# Substitutions in a minibinder for a FAS1 domain-containing protein

The target is a FAS1 domain-containing protein from unclassified Elusimicrobiota.

Target sequence: MQKSDYSLFAMAVRQGGLETVTGGTGPVTIFAPDNEAFEKLDSADRKRLFASKRWLARVVSYHMVAGYLSIGKIMELRRLETLEGGKLDVYPCDGISVNKAMVIEADIECRNGLVHGIDSVLFP

Starting binder: ASRPERELAAVEELKGELQAILNMPGVEEQERAFMKKLAERRGDFVGLLGEEAVREVERLAREKSPLVGEVRLFAYLRIFELELEEEIARQ

The two are predicted to dock like this:
């Protein structure tokens, strides 16, 4: 995975104040929208997302699940509880989907967990 | 039907076959069925996506897991599908 492919989400993590989660000791699995997924947001949603640090932190944490969850494991679990507290539904629709987002890259290893790339931003 | 319309139909057929595999009970069965389907339909995937793309799918399926390979295959098919839809819209 090139860092530039997910640079907007990485920026959102920092601006939402969640970089300590990604640098912490517990394993974390992250569903990261690629940069193209951010470009799909209409201008109103994009503006609203970055206008409130509280909302941004909530949205970013909705992309994070505690544990080391491979793509195979999330297909077995089918429903995941996020750090935000809401749920993600995993099912075979147009490939493997997490809510309405297609998984486009899977099992990207990082220091304390995994990243799965997705084609749209998740909103609680 | 024009060439891009025929190719779009082929993409839809292959996606349906792959989707049926993802609907099977159990990840181990899904993985075995995917590897079999990939081998059986290799020529069709190459015809649509090119040899390099299919080799990358096969590499990921072996080096990481068949499901990781399948994720990449769906992503390539999605990109090609969008290109075909754009081509059809210009006609």
């Amino acid at each position: 995975m090139q860092k530039s492919d997910y640079s907007l989400f990485a920026m959102a993590v920092r601006q939402g104040g969640l970089e300590t989660v990604t640098g912490g000791t517990g394993p974390v699995t992250i569903f990261a929208p690629d940069n193209e997924a951010f470009e799909k947001l209409d201008s109103a949603d994009r503006k609203r997302l970055f206008a409130s640090k509280r909302w941004l932190a909530r949205v970013v944490s909705y992309h994070m699940v505690a544990g080391y969850l491979s793509i195979g494991k999330i297909m077995e679990l089918r429903r995941l509880e996020t750090l935000e507290g809401g749920k993600l539904d995993v099912y075979p629709c147009d490939g493997i989907s997490v809510n309405k987002a297609m998984v486009i890259e899977a099992d990207i290893e990082c220091r304390n967990g995994l990243v799965h790339g997705i084609d749209s931003v998740l909103f609680p | 039907a024009s060439r891009p319309e025929r190719e779009l139909a082929a993409v839809e057929e292959l996606k349906g076959e792959l989707q049926a595999i993802l609907n099977m009970p159990g990840v181990e069965e899904q993985e075995r069925a995917f590897m079999k389907k990939l081998a059986e339909r290799r020529g069709d995937f190459v015809g649509l996506l090119g040899e390099e793309a299919v080799r990358e799918v096969e590499r990921l399926a072996r080096e990481k897991s068949p499901l990781v390979g399948e994720v990449r295959l769906f992503a390539y098919l999605r990109i090609f599908e969008l290109e075909l839809e754009e081509e059809i819209a210009r006609q």

All structures, and every verdict on whether a substitution strengthens, weakens or maintains binding, are computed rather than measured.

## R72M

Problem: What does R72M, in binder helix 4, do to the starting design?

Solution: The mutant ranks lower and is dropped. R72 only grazes target E105, yet methionine leaves no reliable bound model. A positive charge near that glutamate may matter.

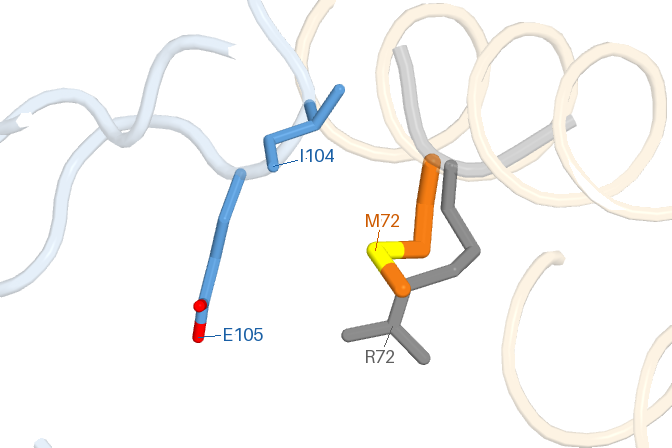
R72M near target I104 and E105, with the old side chain gray, the new one orange and target residues blue. In every panel, a dashed line is a polar contact in that particular model; the text follows the consensus of the predictions, so the two can differ.

## L22Q/R78Y

Problem: How does L22Q/R78Y, in helices 1 and 4, fare?

Solution: Predicted binding is reduced. L22 rests against target P92, G95 and I96, while R78 touches target M102 and forms a salt bridge with D119. The mutant's placement is uncertain, and losing either the hydrophobic side chain or the charge could be responsible.

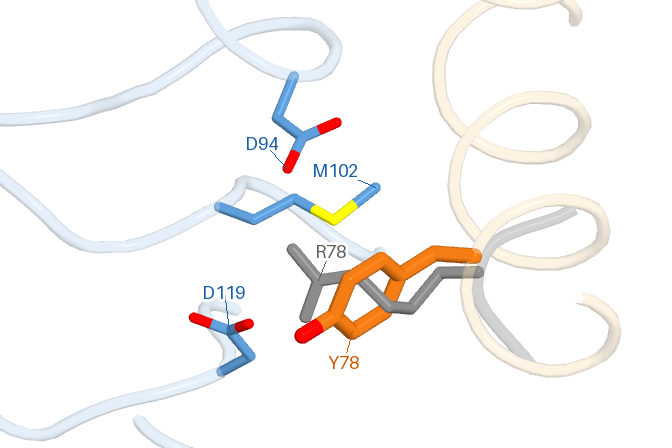
R78Y overlaid on the earlier pose, with target D94, M102 and D119.

## K15Y

Problem: What follows when K15Y puts an aromatic ring in helix 1?

Solution: The mutant is predicted to bind more weakly, with no clear binding mode. K15 forms a salt bridge with target D94, which neutral tyrosine cannot reproduce.

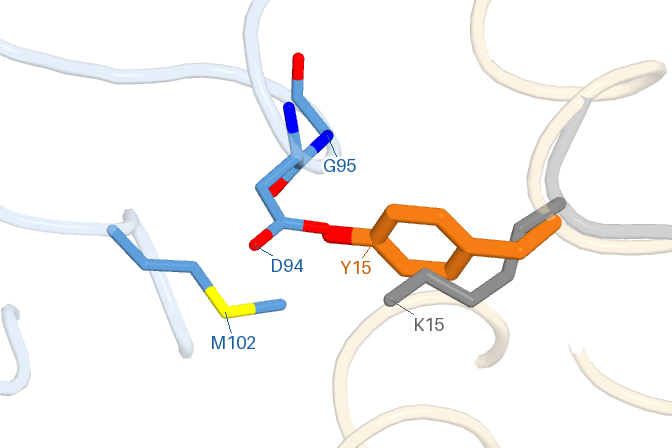
K15Y overlaid on the earlier pose, with target D94, G95 and M102.

## K15I

Problem: How does the aliphatic K15I compare with the starting design?

Solution: It ranks lower and cannot be placed reliably. Isoleucine offers target D94 neither a charge nor a side-chain hydrogen bond, which probably explains the loss.

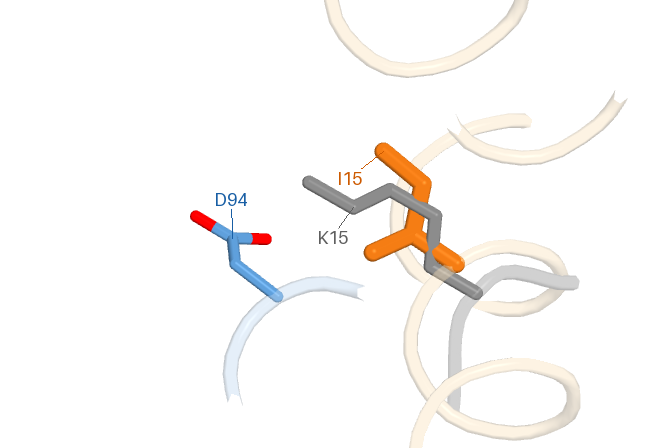
K15I overlaid on the earlier pose, with target D94.

## F74Q

Problem: What is the effect of F74Q in helix 4?

Solution: It is predicted to be damaging. The F74 ring lies against the target loop at D94 and G95. The mutant's contacts are uncertain, but flexible glutamine probably cannot replace that broad, flat surface.

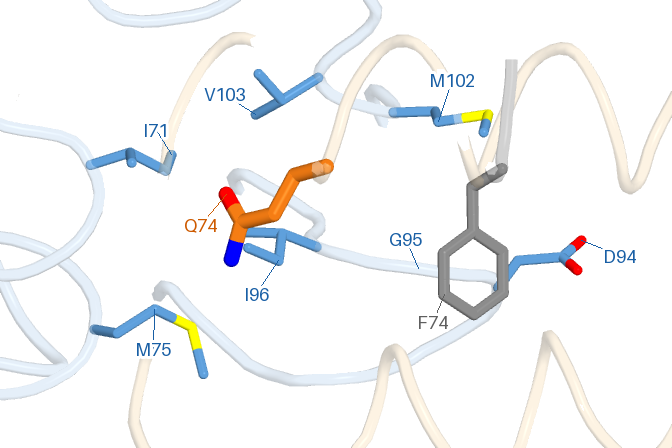
F74Q overlaid on the earlier pose, with target residues including D94, G95 and I96.

## Q19E/F74Q

Problem: What happens with Q19E/F74Q, spanning helices 1 and 4?

Solution: Predicted binding is reduced, and no dependable complex emerges. Q19 hydrogen-bonds to the target backbone at P92, D94 and G95, and glutamate lacks its amide donor. F74Q already ranks lower alone, so the effect of Q19E is unresolved.

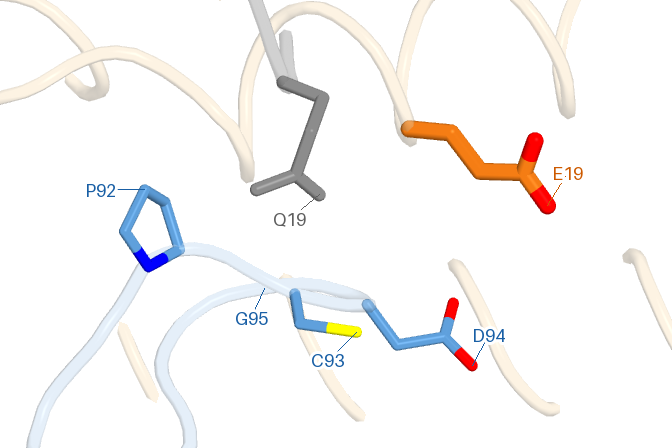
Q19E overlaid on the earlier pose, with target P92, C93, D94 and G95.

## V27N/K64Q

Problem: Where does V27N/K64Q, in helices 2 and 3, rank?

Solution: It ranks lower, with an uncertain pose. V27 sits against target G72 and E76, and K64 hydrogen-bonds to the backbone of target D107. Added polarity at 27 or lost reach and charge at 64 could be the cause.

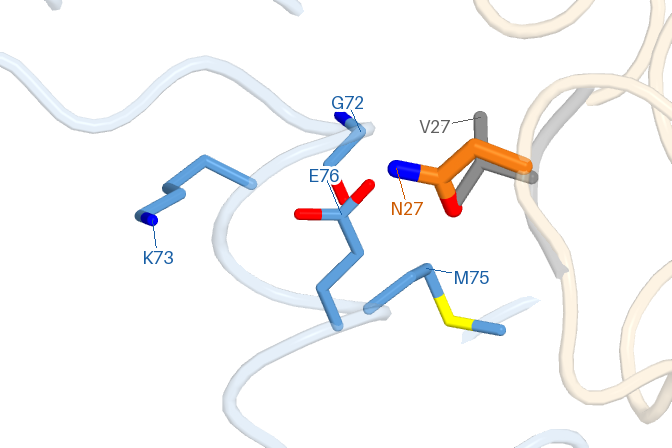
V27N overlaid on the earlier pose, with target G72, K73, M75 and E76.

## A20E/L22I

Problem: What comes of A20E/L22I, both in helix 1?

Solution: Predicted binding is about unchanged, and the pair is not kept. Position 20 makes no lasting contact either way. I22 touches target P92 and G95 but loses I96. Elsewhere, binder R72 gains a salt bridge to target E105 and binder A75 meets target I104, while binder Q19 and V27 lose packing against target P92 and E76, respectively. These shifts may cancel out.

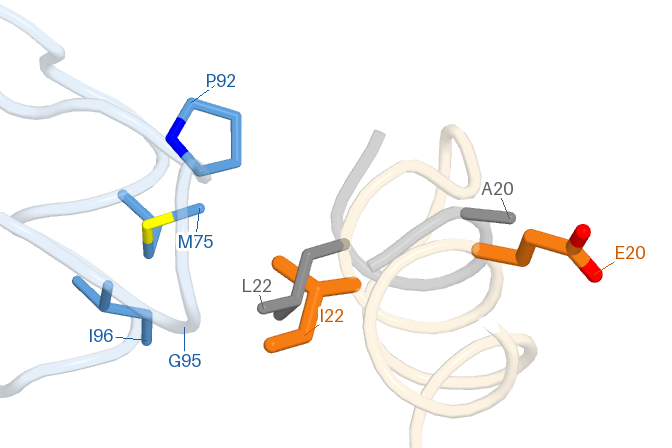
A20E/L22I with target M75, P92, G95 and I96.

## K64N

Problem: How does shortening a helix 3 side chain with K64N play out?

Solution: It is predicted to be tolerated, and the starting design remains the best design so far. N64 only brushes target D107, so lysine's hydrogen bond to that backbone appears dispensable.

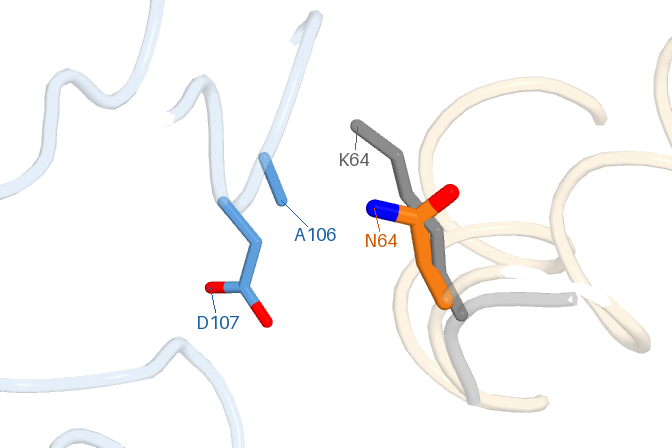
K64N with target A106 and D107.

## K15H

Problem: What does K15H do in helix 1?

Solution: The mutant ranks lower and has no trustworthy pose. Histidine is shorter than lysine and mostly neutral, so, like tyrosine and isoleucine, it probably forfeits the salt bridge to target D94.

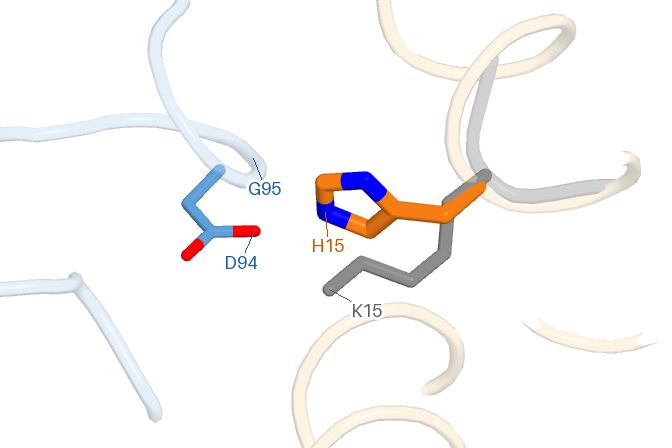
K15H overlaid on the earlier pose, with target D94 and G95.

## R72E

Problem: What results from the charge reversal R72E in helix 4?

Solution: Weaker binding is predicted, without a well-defined complex. Glutamate could repel target E105, which R72 lightly touches. Together with R72M, this suggests that the positive charge is useful.

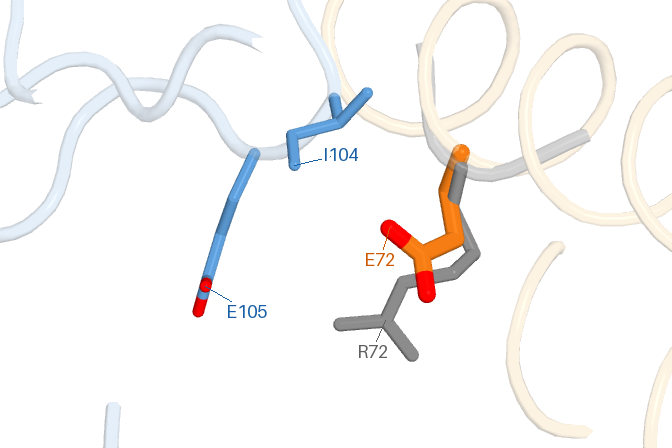
R72E overlaid on the earlier pose, with target I104 and E105.

## N23H/K36R

Problem: How does N23H/K36R, in helices 1 and 2, fare?

Solution: Predicted binding is improved, making this the best design so far. N23 hardly reaches target P92, whereas H23 lies against it and hydrogen-bonds to its backbone. Binder Q19 and L22 stop packing against that proline. Position 36 has no stable target contact before or after, so histidine is the likelier contributor, but neither substitution is tested alone.

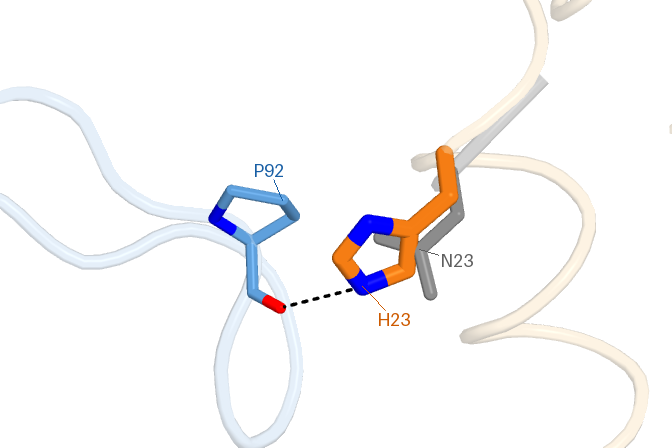
N23H with target P92.

## K15R/L67A

Problem: With N23H/K36R carried forward, what does K15R/L67A do in helices 1 and 4?

Solution: The mutant ranks far lower, and its placement is unreliable. K15 pairs with target D94, and L67 leans on target I71. Arginine keeps the charge but changes its geometry, while alanine removes most of a hydrophobic side chain. Either or both could be at fault.

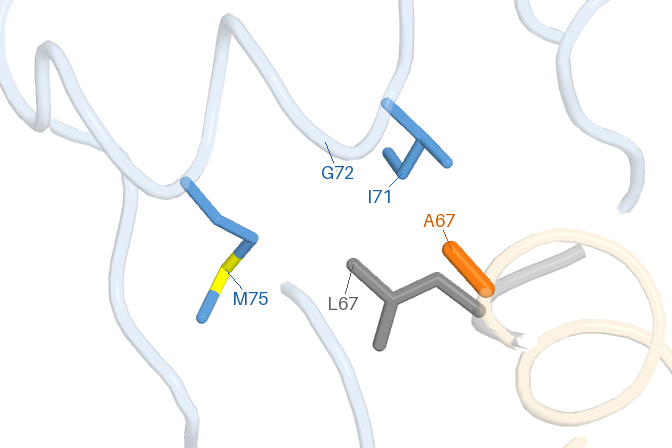
L67A overlaid on the earlier pose, with target I71, G72 and M75.

## I79E

Problem: What happens when I79E adds a negative charge to helix 4?

Solution: The mutant ranks far higher and becomes the best design so far. Neither I79 nor E79 touches the target consistently, so the contacts do not explain this large gain.

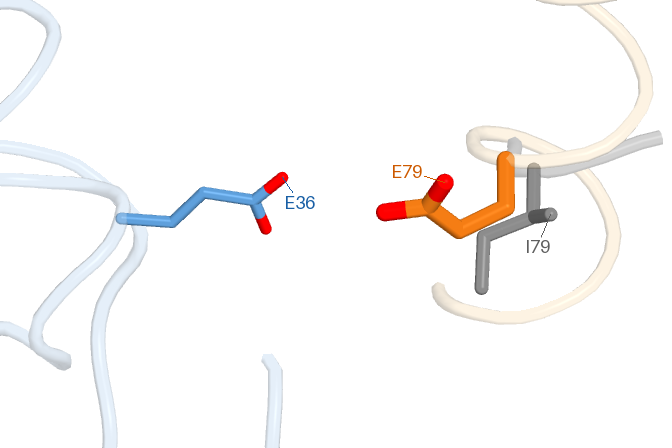
I79E with target E36.

## V71I

Problem: With I79E also in place, what is the effect of V71I in helix 4?

Solution: It is predicted to be damaging. V71 nestles against target V103, I104, E105 and A106. Isoleucine keeps the first two but trades the others for target I71 and I96, and binder L22 loses its own contact with I96. The extra carbon may crowd a site that valine already fills.

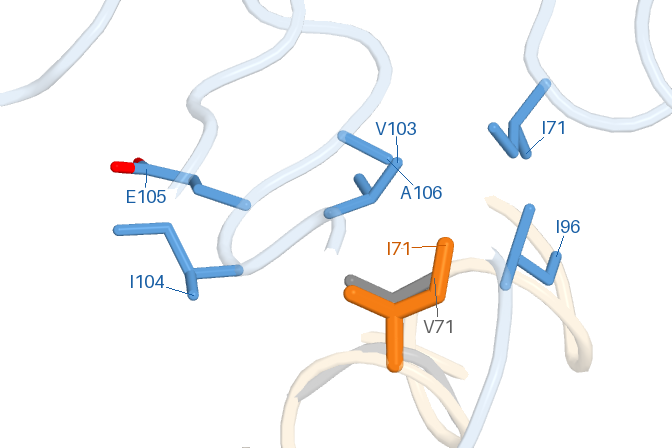
Binder V71I with target I71, I96 and V103 to A106.

## V27R/V68R

Problem: Where does V27R/V68R, in helices 2 and 4, rank?

Solution: It ranks far lower, with no convincing bound arrangement. V27 meets target G72 and E76, and V68 meets target A106 and D107. Despite the acidic neighbors, one or both sites may lack room for arginine.

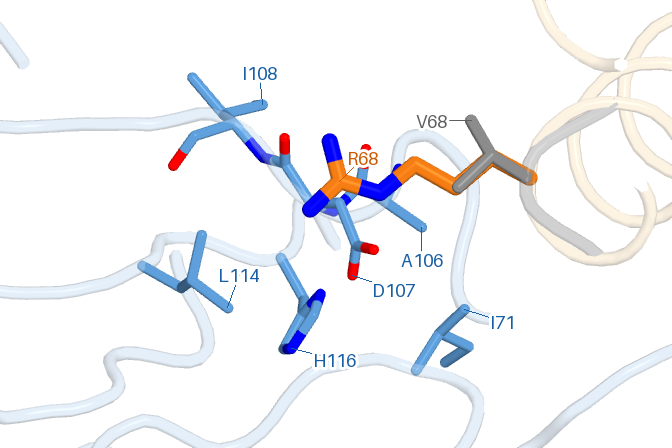
V68R overlaid on the earlier pose, with target residues including A106, D107 and I108.

## L22I/R78Q

Problem: What comes of L22I/R78Q, in helices 1 and 4?

Solution: Predicted binding is greatly reduced. In the best design so far, L22 contacts target G95 and I96, while R78 lies against target M102 and now pairs with target D94. Glutamine cannot form that salt bridge, but the mutant's pose is uncertain and the pair does not separate the two effects.

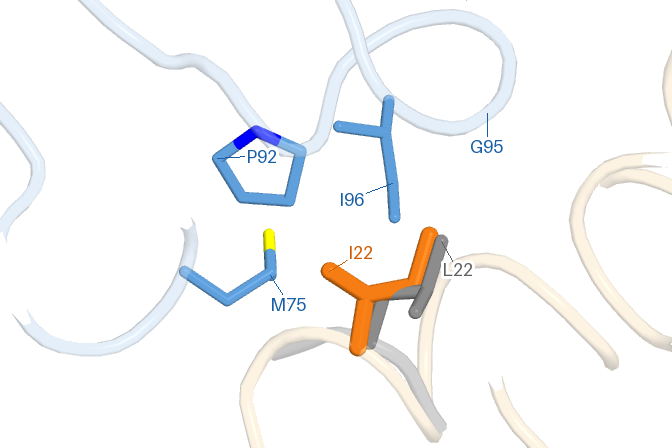
L22I overlaid on the earlier pose, with target M75, P92, G95 and I96.

## L22I

Problem: What does L22I do by itself?

Solution: The mutant is predicted to bind far more weakly. I22 keeps target G95 and exchanges I96 for P92, while binder V68 loses target A106. Branching near the backbone may disturb the fit. However, A20E/L22I also loses I96 and is tolerated in the starting design, so the cost seems to depend on the surrounding sequence.

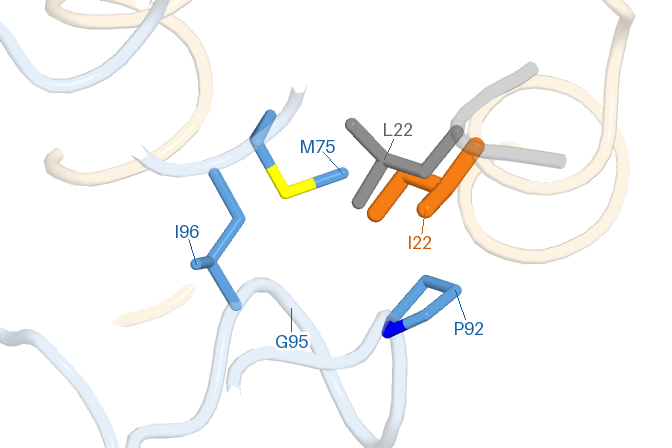
L22I with target M75, P92, G95 and I96.

## A75R

Problem: How does A75R, in helix 4, fare?

Solution: It is predicted to be advantageous and is kept. Both A75 and R75 rest on target I104, so the contacts leave the gain unexplained. Arginine may cover more surface or complement the charge of neighboring target E105.

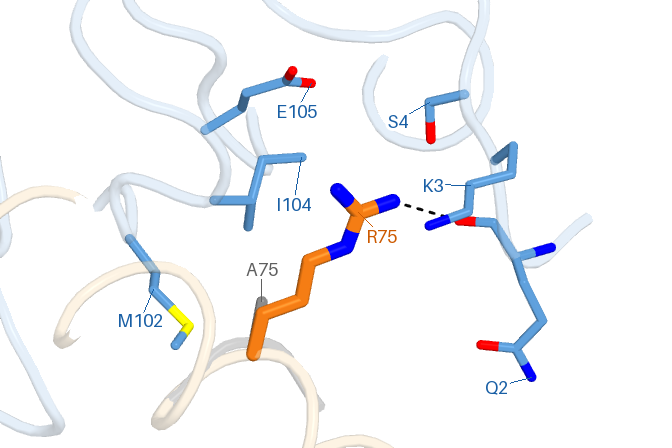
A75R with target residues including M102, I104 and E105.

## The resulting design

The best design overall carries N23H/K36R/A75R/I79E and ranks far higher than the start, with a confidently predicted interface.

Final binder: ASRPERELAAVEELKGELQAILHMPGVEEQERAFMRKLAERRGDFVGLLGEEAVREVERLAREKSPLVGEVRLFRYLREFELELEEEIARQ

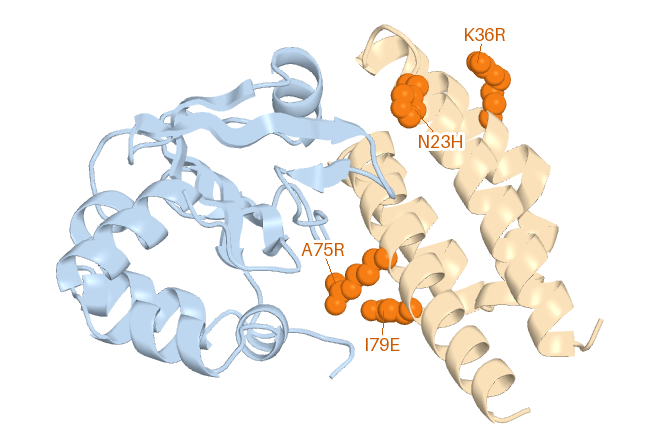
The final complex, with the target pale blue, the binder pale orange and the substituted side chains as orange spheres.

## What this target wants from a binder

The predictions favor a close grip on the target's P92 to I96 segment. Binder K15 supplies a positive charge for target D94, Q19 offers an amide to the backbone, and L22 and F74 provide hydrophobic packing. Binder H23, favored together with R36, covers target P92.

Along target M102 to D107, the modelled interface uses compact valines at binder positions 68 and 71 and arginines at 72, 75 and 78, with R78 reaching target D119. Binder V27 and L67 add nonpolar contacts with the target helix spanning I71 to E76. Glutamate at binder position 79 is strongly favored for unclear reasons, and position 64 tolerates asparagine.

The predictions argue against neutral replacements for binder K15, removing the positive charge of R72, glutamine at 74, and isoleucine at 71 or, in the improved design, at 22. Substitutions at binder positions 19, 27, 67, 68 and 78 also call for caution, although they are tested only in pairs.